# Antibody substitutions against a phage head closure protein

The target is a phage head closure protein from Eubacteriales, and the sequence used may be a single domain of it.

Target: MDDEIILIAVKTGTDDIGNPVVVEKTERAVICKVQSVDRQEFFKAGQVGMNPKYRFDTDKVNYNGEELVKYKDKVYGIYRTYERTDSDTIELYAEEKAGVTYVEQDD

The site runs mainly across β-strands and their neighbouring loops, mixing nonpolar and charged side chains. The binder is an antibody Fv.

Starting design: VH: QVQLVESGGGVVQPGRSLRLSCAASGFTFSDYYMHWVRQAPGKGLEWVAVMDSDGSETDYVDSVKGRFTISRDNSKNTLYLQMNRLRAEDTAVYYCARGPQAYDDWYISYLLGGMGVWGQGTTVTVSS VL: DIQMTQSPSSLSASVGDRVTITCRASQGILKRGGWYQQKPGKAPKRLIYALSDLSSGVPSRFSGSGSGTEFTLTISSVQPEDFVTYYCLQYNFSSYTFGGGTKVEIK

Here is the predicted structure of the unmutated complex.
């Protein structure tokens, strides 16, 4: 079943005191197939502190290197891509910001 | 001008606690992500902790989870690091660092990430 | 955690030389990387963010490049004040890892 995501590109600049700021944000809707991240990808990403959520499969021509994707009004970071060799599809792997529930660890 | 000043370092025995403070001035402290970074004698930089602008989100390097707590008081323009059950390997200069400005779209702050303003550091020595 | 391998650990150069320092991440970081300079006894200073964007006030002889898992700092013509230590940083979604550092020494 096809679904819609919004690819988000940002351009950065600096403010008057030298801080990086966003000067342009571009949003572009594309059609994709949404899949949950598989167990192997979830396990690998968890080892490096990521919280993978979705894989978005879309046509290669739809992707221009954007770092962010919006799906159902939530924004995710694209942390990995994979271009399939057997089709015109690119896989976009997206993570969400993890909430940290802090627990005391043993010495 | 923009300034971060750390304090609270000292010499303590293993197992004891210290609380570091970082006084901020010259900018709207409540708008910024804040970090602690440490550097052991003769070693490289190690990121320790981050806190978002309103204190609702935190993260820590694995070696200090459960022992260190980052906090902030935006009314006093002050960042804190509570360090419990200190170990010899926690010996380092501890730097306070200002991260990016917080945005309503939280993901923008991570794209602008990094640490643009640093304090002078405060020294923590953990030894018998 | 994302592992960062910074190379070389030290190098010798003469004033006017071109210097290149490299960091490799254990997985992709997109554009979420930066470079820091540290003089002895001083706090670090940010040179580069987003792999290639110069921080305010940083001389144009410094440049950054890279993509995927590898990114570099280049000093096009080393000046006397540049013989100090450099660190890379990855900052992918609440994950922060510095490289091991590179000491640039005068030949």
């Amino acid at each position: 079943m096809d679904d819609e995501i919004i690819l988000i590109a940002v351009k950065t600049g600096t403010d008057d005191i030298g801080n990086p700021v966003v000067v342009e944000k571009t949003e572009r809707a594309v059609i994709c197939k949404v899949q949950s991240v598989d167990r192997q990808e979830f396990f690998k990403a968890g080892q490096v502190g990521m919280n993978p959520k979705y894989r978005f499969d879309t046509d290669k021509v739809n992707y221009n290197g954007e770092e962010l994707v919006k799906y159902k009004d939530k924004v995710y970071g694209i942390y990995r891509t994979y271009e399939r060799t057997d089709s015109d599809t690119i896989e976009l792997y997206a993570e969400e910001k993890a909430g940290v529930t802090y627990v005391e660890q043993d010495d | 001008q923009v300034q971060l000043v750390e304090s609270g370092g000292g010499v303590v025995q293993p197992g004891r606690s210290l609380r570091l403070s970082c006084a901020a001035s010259g900018f709207t402290f409540s708008d910024y992500y804040m970090h602690w970074v440490r550097q052991a004698p003769g070693k490289g930089l190690e990121w320790v902790a981050v806190m978002d602008s309103d204190g609702s989100e935190t993260d820590y390097v694995d070696s200090v989870k459960g022992r260190f707590t980052i906090s902030r008081d935006n009314s006093k323009n002050t960042l804190y690091l509570q360090m419990n059950r200190l170990r010899a390997e926690d010996t380092a200069v501890y730097y306070c660092a200002r991260g990016p400005q917080a945005y309503d779209d939280w993901y923008i702050s991570y794209l602008l990430g990094g640490m643009g303003v640093w304090g002078q550091g405060t020294t923590v020595t953990v030894s018998s | 955690d994302i592992q960062m391998t910074q190379s070389p650990s030290s190098l010798s150069a003469s004033v006017g030389d071109r210097v290149t320092i490299t960091c490799r991440a254990s997985q992709g970081i997109l554009k979420r990387g930066g470079w820091y300079q540290q003089k002895p006894g001083k706090a670090p200073k940010r040179l580069i963010y987003a792999l290639s964007d110069l921080s305010s006030g940083v001389p144009s002889r410094f440049s950054g490049s890279g993509s995927g898992t590898e990114f570099t700092l280049t000093i096009s013509s080393v000046q006397p004040e540049d013989f100090v230590t450099y660190y890379c940083l990855q900052y992918n979604f609440s994950s922060y890892t510095f490289g091991g550092g590179t000491k640039v020494e005068i030949k």

Numbering is sequential along each chain. Binder residues are marked VH or VL, and residues without a chain label belong to the target. All structures and binding effects here are computed, not measured, and may be mistaken.

Initially, VH CDR-H3 lies across V10, P20, V21, V22, L68 and V75, while VL CDR-L1 meets E67 and I78. Each design is compared with the parent, the best design so far.

## Design 1: VH Y to W at position 107; VL I to V at 29 and F to I at 93

VH Y107 hydrogen-bonds to K25 and rests on L68 and V75. VL F93 lies against G77 and E95, and VL I29 has no persistent contact. With these substitutions, predicted binding holds, and the parent stays.

VH W107 keeps the nonpolar contacts but loses the hydrogen bond. VL I93 meets M50 instead, VL V29 stays clear, and VL L30 and K31 each lose an interaction with E67. These particular contacts seem replaceable.

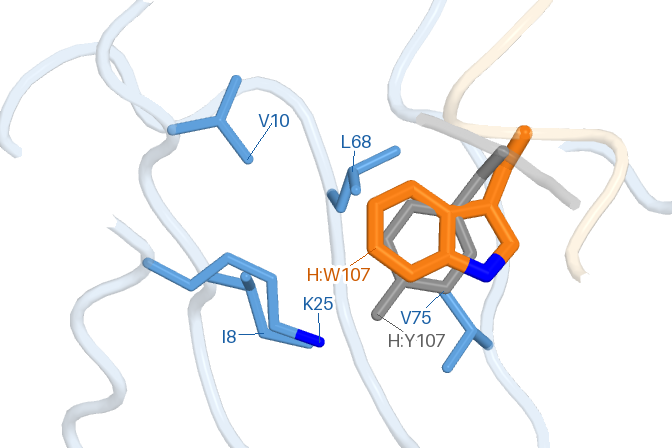
VH Y to W at position 107 near K25, L68 and V75, with the old side chain gray, the new one orange and target residues blue. Here and below, any dashes link polar atoms that lie close in one sampled model; the text goes by what most predictions agree on, which may be fewer bonds.

## Design 2: VL Y to L at position 49 and D to H at 53

VL Y49 covers T12 and P20 and hydrogen-bonds to the G13 backbone, while VL D53 hydrogen-bonds to T12. Carrying both substitutions, the Fv is predicted to bind much like the parent, which is retained.

The modelled pose is too uncertain to show what replaces those interactions.

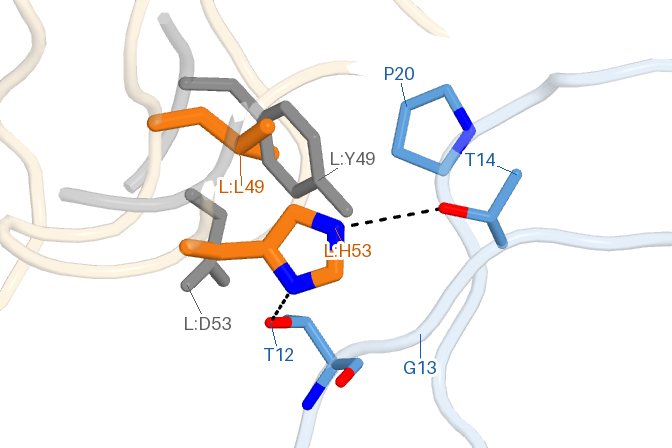
VL Y to L at position 49 and D to H at 53, near T12, G13 and P20.

## Design 3: VH Y to F at position 107 and L to V at 111; VL F to W at 93

VH Y107 touches K25, L68 and V75, VH L111 touches V10, E67 and L68, and VL F93 touches G77 and E95. The calculations leave binding about unchanged, so nothing is carried forward.

No reliable pose emerges. Phenylalanine lacks tyrosine's hydroxyl, which again suggests that the bond to K25 is dispensable.

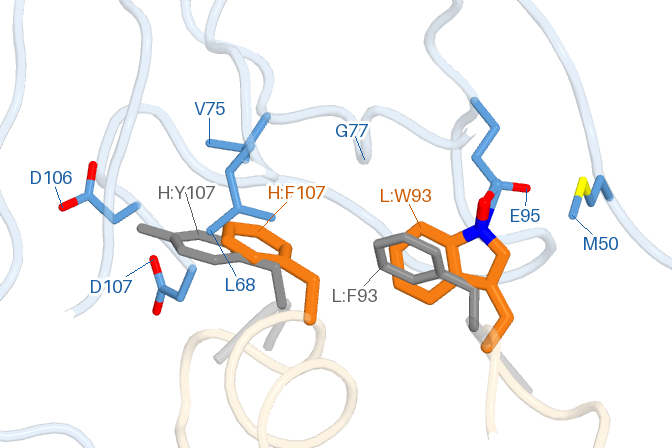
VH Y to F at position 107 and VL F to W at 93, with M50, L68, V75, G77 and E95.

## Design 4: VH Y to V at position 107; VL D to A at 53

Both original residues make hydrogen bonds, VH Y107 to K25 and VL D53 to T12. Under these substitutions, the modelled interface becomes neither stronger nor weaker, and the parent stands.

VH V107 contacts L68 and G77, and VL A53 only grazes T12. VH W106 gains E96 and VH I108 gains L68, so neighbours may compensate for the smaller side chains.

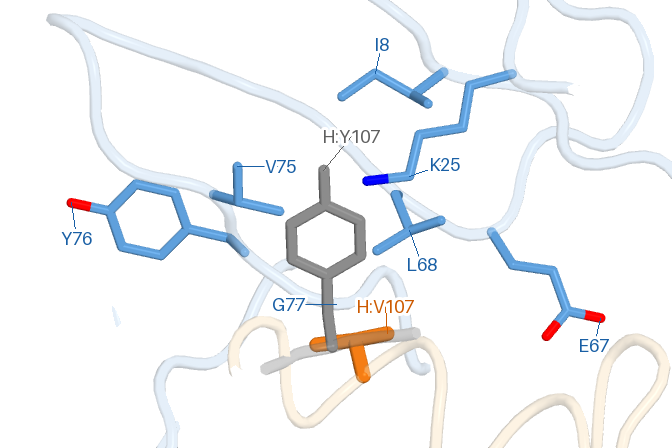
VH Y to V at position 107, near K25, L68, V75 and G77.

## Design 5: VH T to K at position 58 and Y to W at 107

VH T58 makes no lasting contact, whereas VH Y107 sits on L68 and V75 and bonds to K25. With this pair in place, predicted binding is about the same, and neither substitution is kept.

The pose shifts, VH K58 remains off the target, and VH W107 still covers L68 and V75. This patch appears to accept nonpolar side chains of quite different sizes.

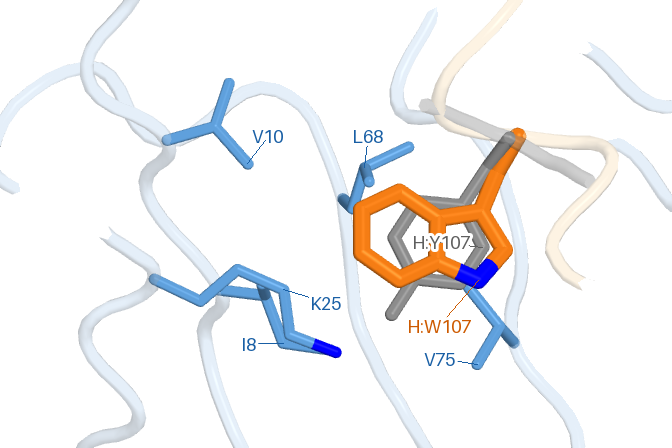
VH Y to W at position 107, with V10, K25, L68 and V75.

## Design 6: VH L to Q at position 112; VL Y to I at 49

VH L112 nestles against T12, P20 and V21, and VL Y49 shares T12 and P20 while bonding to the G13 backbone. For this pair, predicted binding worsens, and the parent stays.

The pose is unresolved. Glutamine would put a polar amide on a largely nonpolar patch. Design 2 tolerates losing VL Y49, which points toward VH position 112 without isolating it.

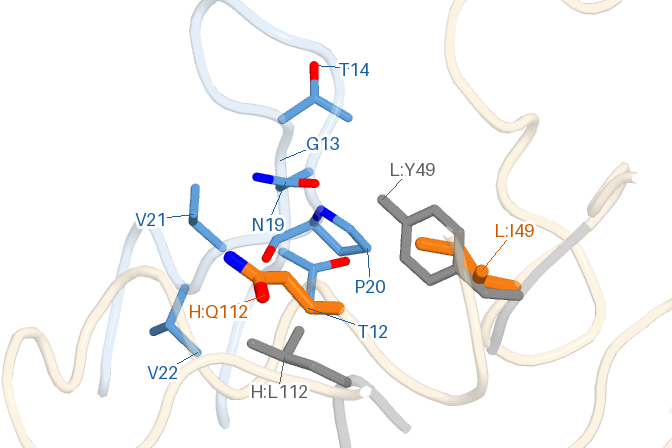
VH L to Q at position 112 and VL Y to I at 49, overlaid on the parent's pose near T12, P20 and V21.

## Design 7: VH Y to G at position 110; VL G to W at 28 and L to F at 30

VH Y110 leans on K97, VL G28 brushes Y79, and VL L30 contacts E67 and I78. Carrying all three substitutions, the Fv is expected to bind no differently from the parent, which remains.

In a shifted pose, VH G110 loses contact, VL W28 still only brushes Y79, and VL F30 adds Y79. VH Y103 gains packing and a hydrogen bond at V22, but VH Y32 releases N19, and VH L111 and VL K31 stop packing against E67. Gains and losses plausibly cancel.

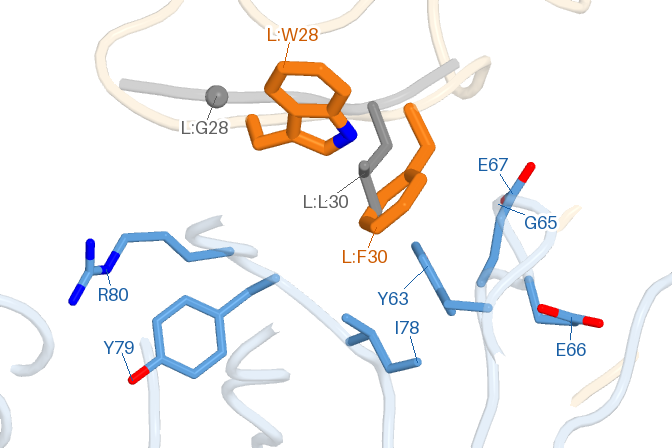
VL G to W at position 28 and L to F at 30, near E67, I78 and Y79.

## Design 8: VH W to D at position 106, Y to W at 110 and L to S at 112

VH W106 and Y110 both lie against K97, and VH L112 covers T12, P20 and V21. The calculations predict weaker binding, so the set is dropped.

There is no dependable structure. A polar residue at VH position 112 again accompanies a loss, although removing the large ring of VH W106 could matter as much.

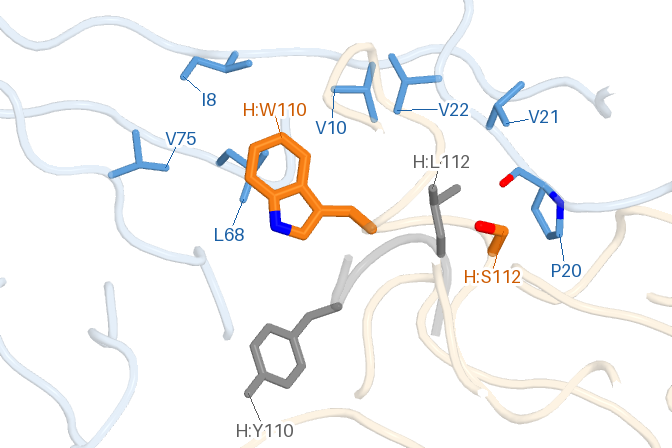
VH Y to W at position 110 and L to S at 112, overlaid on the parent's pose near P20, V21, L68 and V75.

## Design 9: VH Y to I at position 33 and I to H at 108

VH Y33 has no regular contact, and VH I108 rests on V22. Under these substitutions, the interface is predicted to weaken, and the parent is retained.

The pose is uncertain. Polar histidine may suit V22 poorly, or VH Y33 may help support the binding loops.

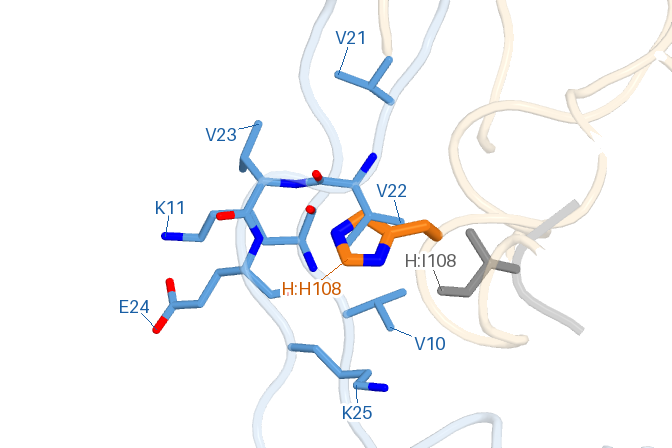
VH I to H at position 108, overlaid on the parent's pose near V21, V22 and K25.

## Design 10: VH Y to W at position 107, S to L at 109 and L to I at 111

VH Y107 contacts K25, L68 and V75, VH S109 has no stable contact, and VH L111 meets V10, E67 and L68. With these in place, the Fv is predicted to bind better and becomes the parent.

VH W107 keeps L68 and V75, VH I111 keeps the same partners, and VH L109 stays off the target. The pose shifts: VH Y103 packs against V22 and bonds to its backbone, while VL L30 and K31 each lose an E67 interaction. Tryptophan brings no gain in designs 1 and 5, so the other substitutions, or the combination, may reshape the loop favorably.

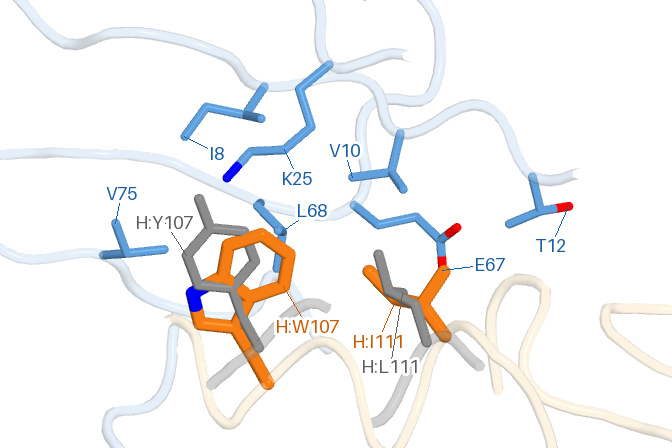
VH Y to W at position 107 and L to I at 111, with V10, E67, L68 and V75.

## Design 11: VH Y to I at position 110; VL S to D at 55

Neither VH Y110 nor VL S55 consistently touches the target in this parent. With this pair, predicted binding declines, and design 10 stays.

VH I110 makes no lasting contact, and VL D55 only skims G18 and P20. VH Y103 loses its interactions with V22, and VL I2 loses V48, so the cost looks indirect.

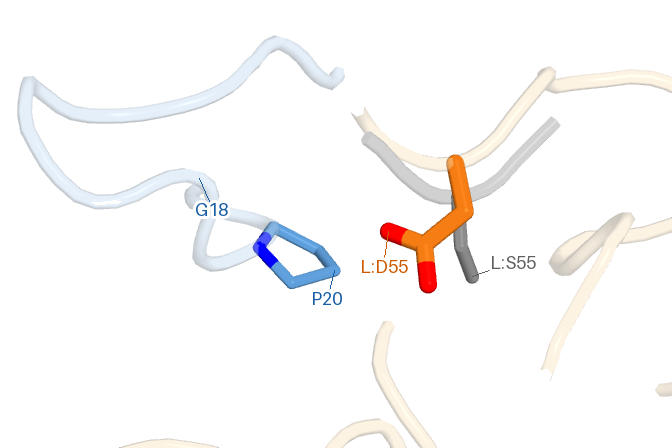
VL S to D at position 55, near G18 and P20.

## Design 12: VH D to E at position 104 and Y to I at 110; VL S to T at 56

VH D104 and Y110 have no persistent contacts, while VL S56 touches G18. Carrying these substitutions, the Fv is predicted to be a weaker binder, and the parent stands.

No trustworthy pose explains this. VH I110 is shared with design 11 and may suit this parent poorly, but it is not tested alone.

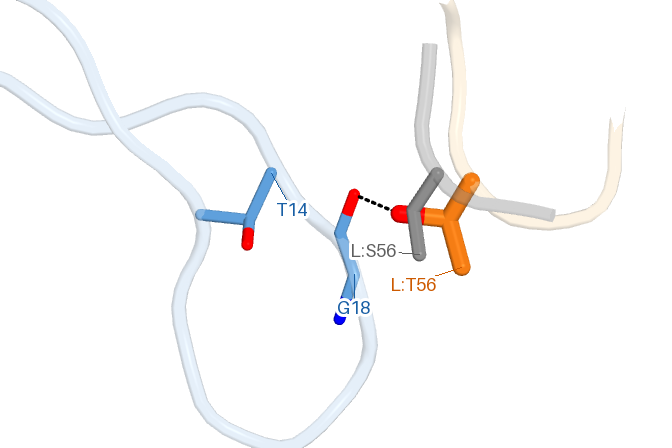
VL S to T at position 56, near T14 and G18.

## Design 13: VH T to K at position 58 and I to L at 111; VL L to A at 51

VH I111 contacts V10, E67 and L68, while VH T58 and VL L51 make no steady contribution to the interface. The calculations predict weaker binding, and none is kept.

The pose is unresolved. The loss fits a preference for β-branched isoleucine at VH position 111, but trimming VL L51 could also remove internal support.

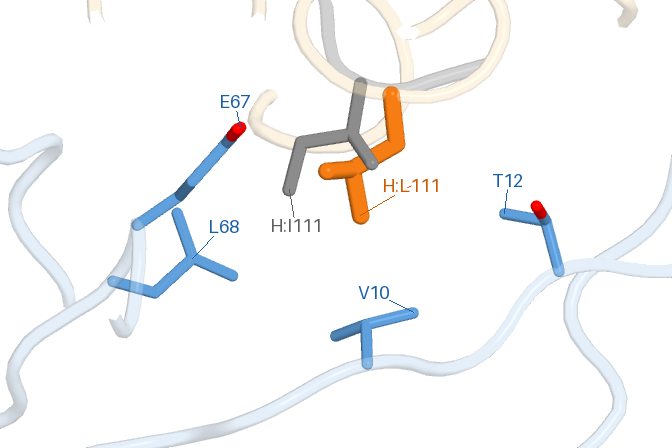
VH I to L at position 111, near V10, E67 and L68.

## Design 14: VL L to I at position 30 and R to Y at 32

VL L30 lies on I78 and Y79. VL R32 forms a salt bridge with E67 and hydrogen-bonds to the backbones of E67 and I78. Under these substitutions, the predicted interface becomes far weaker, and the parent remains.

No reliable pose is available. Tyrosine cannot reproduce arginine's charge or its multiple hydrogen-bond donors, a likely cause, though VL I30 may contribute.

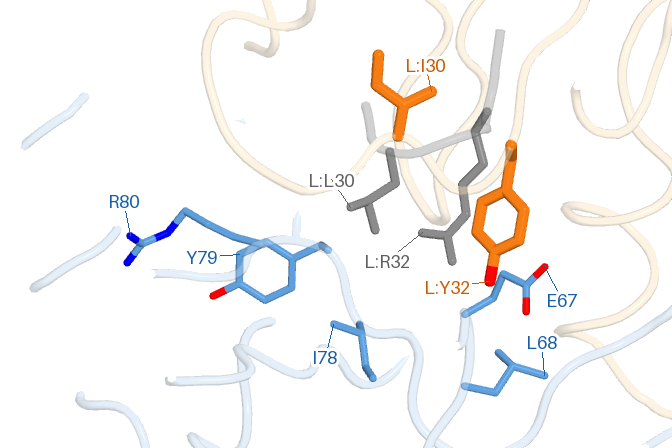
VL L to I at position 30 and R to Y at 32, near E67, I78 and Y79.

## Design 15: VL G to V at position 33 and S to T at 56

VL G33 has no regular contact, and VL S56 touches G18. With both substitutions in place, the Fv is expected to bind better and becomes the parent.

VL T56 keeps G18 and adds a hydrogen bond to its backbone. VL V33 stays off the target but may stiffen its loop. As the pose shifts, VH W106 gains Y76 and VH W107 trades V75 for V22 and K25. VH I108 leaves V22, and VL R32 loses its bond to the E67 backbone. VL T56 also occurs in design 12, so its bond cannot simply be given the credit.

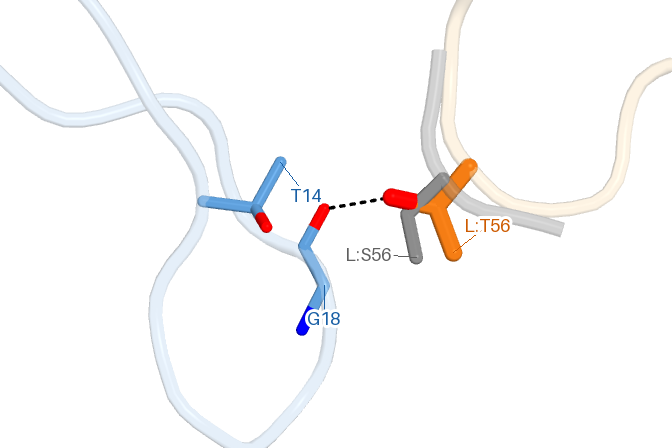
VL S to T at position 56, with T14 and G18.

## Design 16: VH Y to I at position 110; VL S to D at 55

In this parent, VH Y110 lies against L68, G77 and E95 and hydrogen-bonds to E95. VL S55 has no lasting contact. With this pair, predicted binding improves, and both substitutions are kept.

VH I110 retains only L68, and VL D55 skims G18 and P20. VL Q27 gains A45, VL L30 forms a backbone-to-backbone hydrogen bond with Y79, and VL R32 packs against Y79 while losing its E67 salt bridge. The smaller VH side chain may let CDR-L1 settle against the target strand. The same pair fares worse in design 11, so its effect evidently depends on the parent.

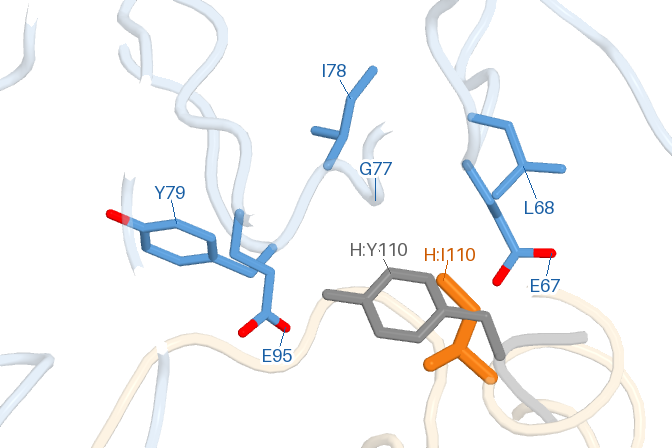
VH Y to I at position 110, near L68, G77 and E95.

## The resulting design

Design 16 is the best overall, with a confidently modelled interface and far better predicted binding than the start. It carries VH W107, L109, I110 and I111, and VL V33, D55 and T56.

Final design: VH: QVQLVESGGGVVQPGRSLRLSCAASGFTFSDYYMHWVRQAPGKGLEWVAVMDSDGSETDYVDSVKGRFTISRDNSKNTLYLQMNRLRAEDTAVYYCARGPQAYDDWWILIILGGMGVWGQGTTVTVSS VL: DIQMTQSPSSLSASVGDRVTITCRASQGILKRVGWYQQKPGKAPKRLIYALSDLDTGVPSRFSGSGSGTEFTLTISSVQPEDFVTYYCLQYNFSSYTFGGGTKVEIK

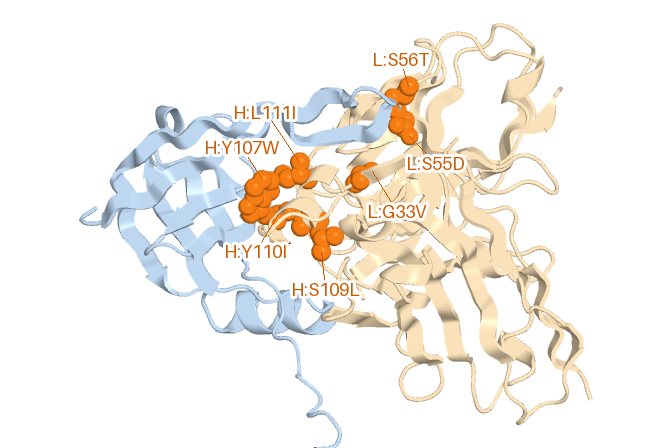
The whole final complex, with the target pale blue, the binder pale orange and side chains that differ from the start as orange spheres.

## What the target wants

The predictions favor a nonpolar CDR-H3: VH W106 against V75, Y76 and K97, VH W107 and I111 over V10 and its surroundings, VH I110 on L68, and VH L112 on T12, P20 and V21. VH position 107 tolerates several sizes and appears not to need a hydroxyl.

They also favor polar anchors around this core. VL I29 and L30 pair with the Y79 backbone, and VL R32 supplies a positive hydrogen-bond donor to the I78 backbone and E95. At the edges, VL T56 bonds to G18, VH Y32 and R98 bond to N19, and VH E57 pairs with K97.

Designs that put polar residues at VH positions 106, 108 or 112, or replace VL R32, all fare worse in prediction, so these changes are best avoided, although none is tested alone. Substitutions away from direct contact accompany every predicted gain, and a rejected pair can merit another try once the pose has moved.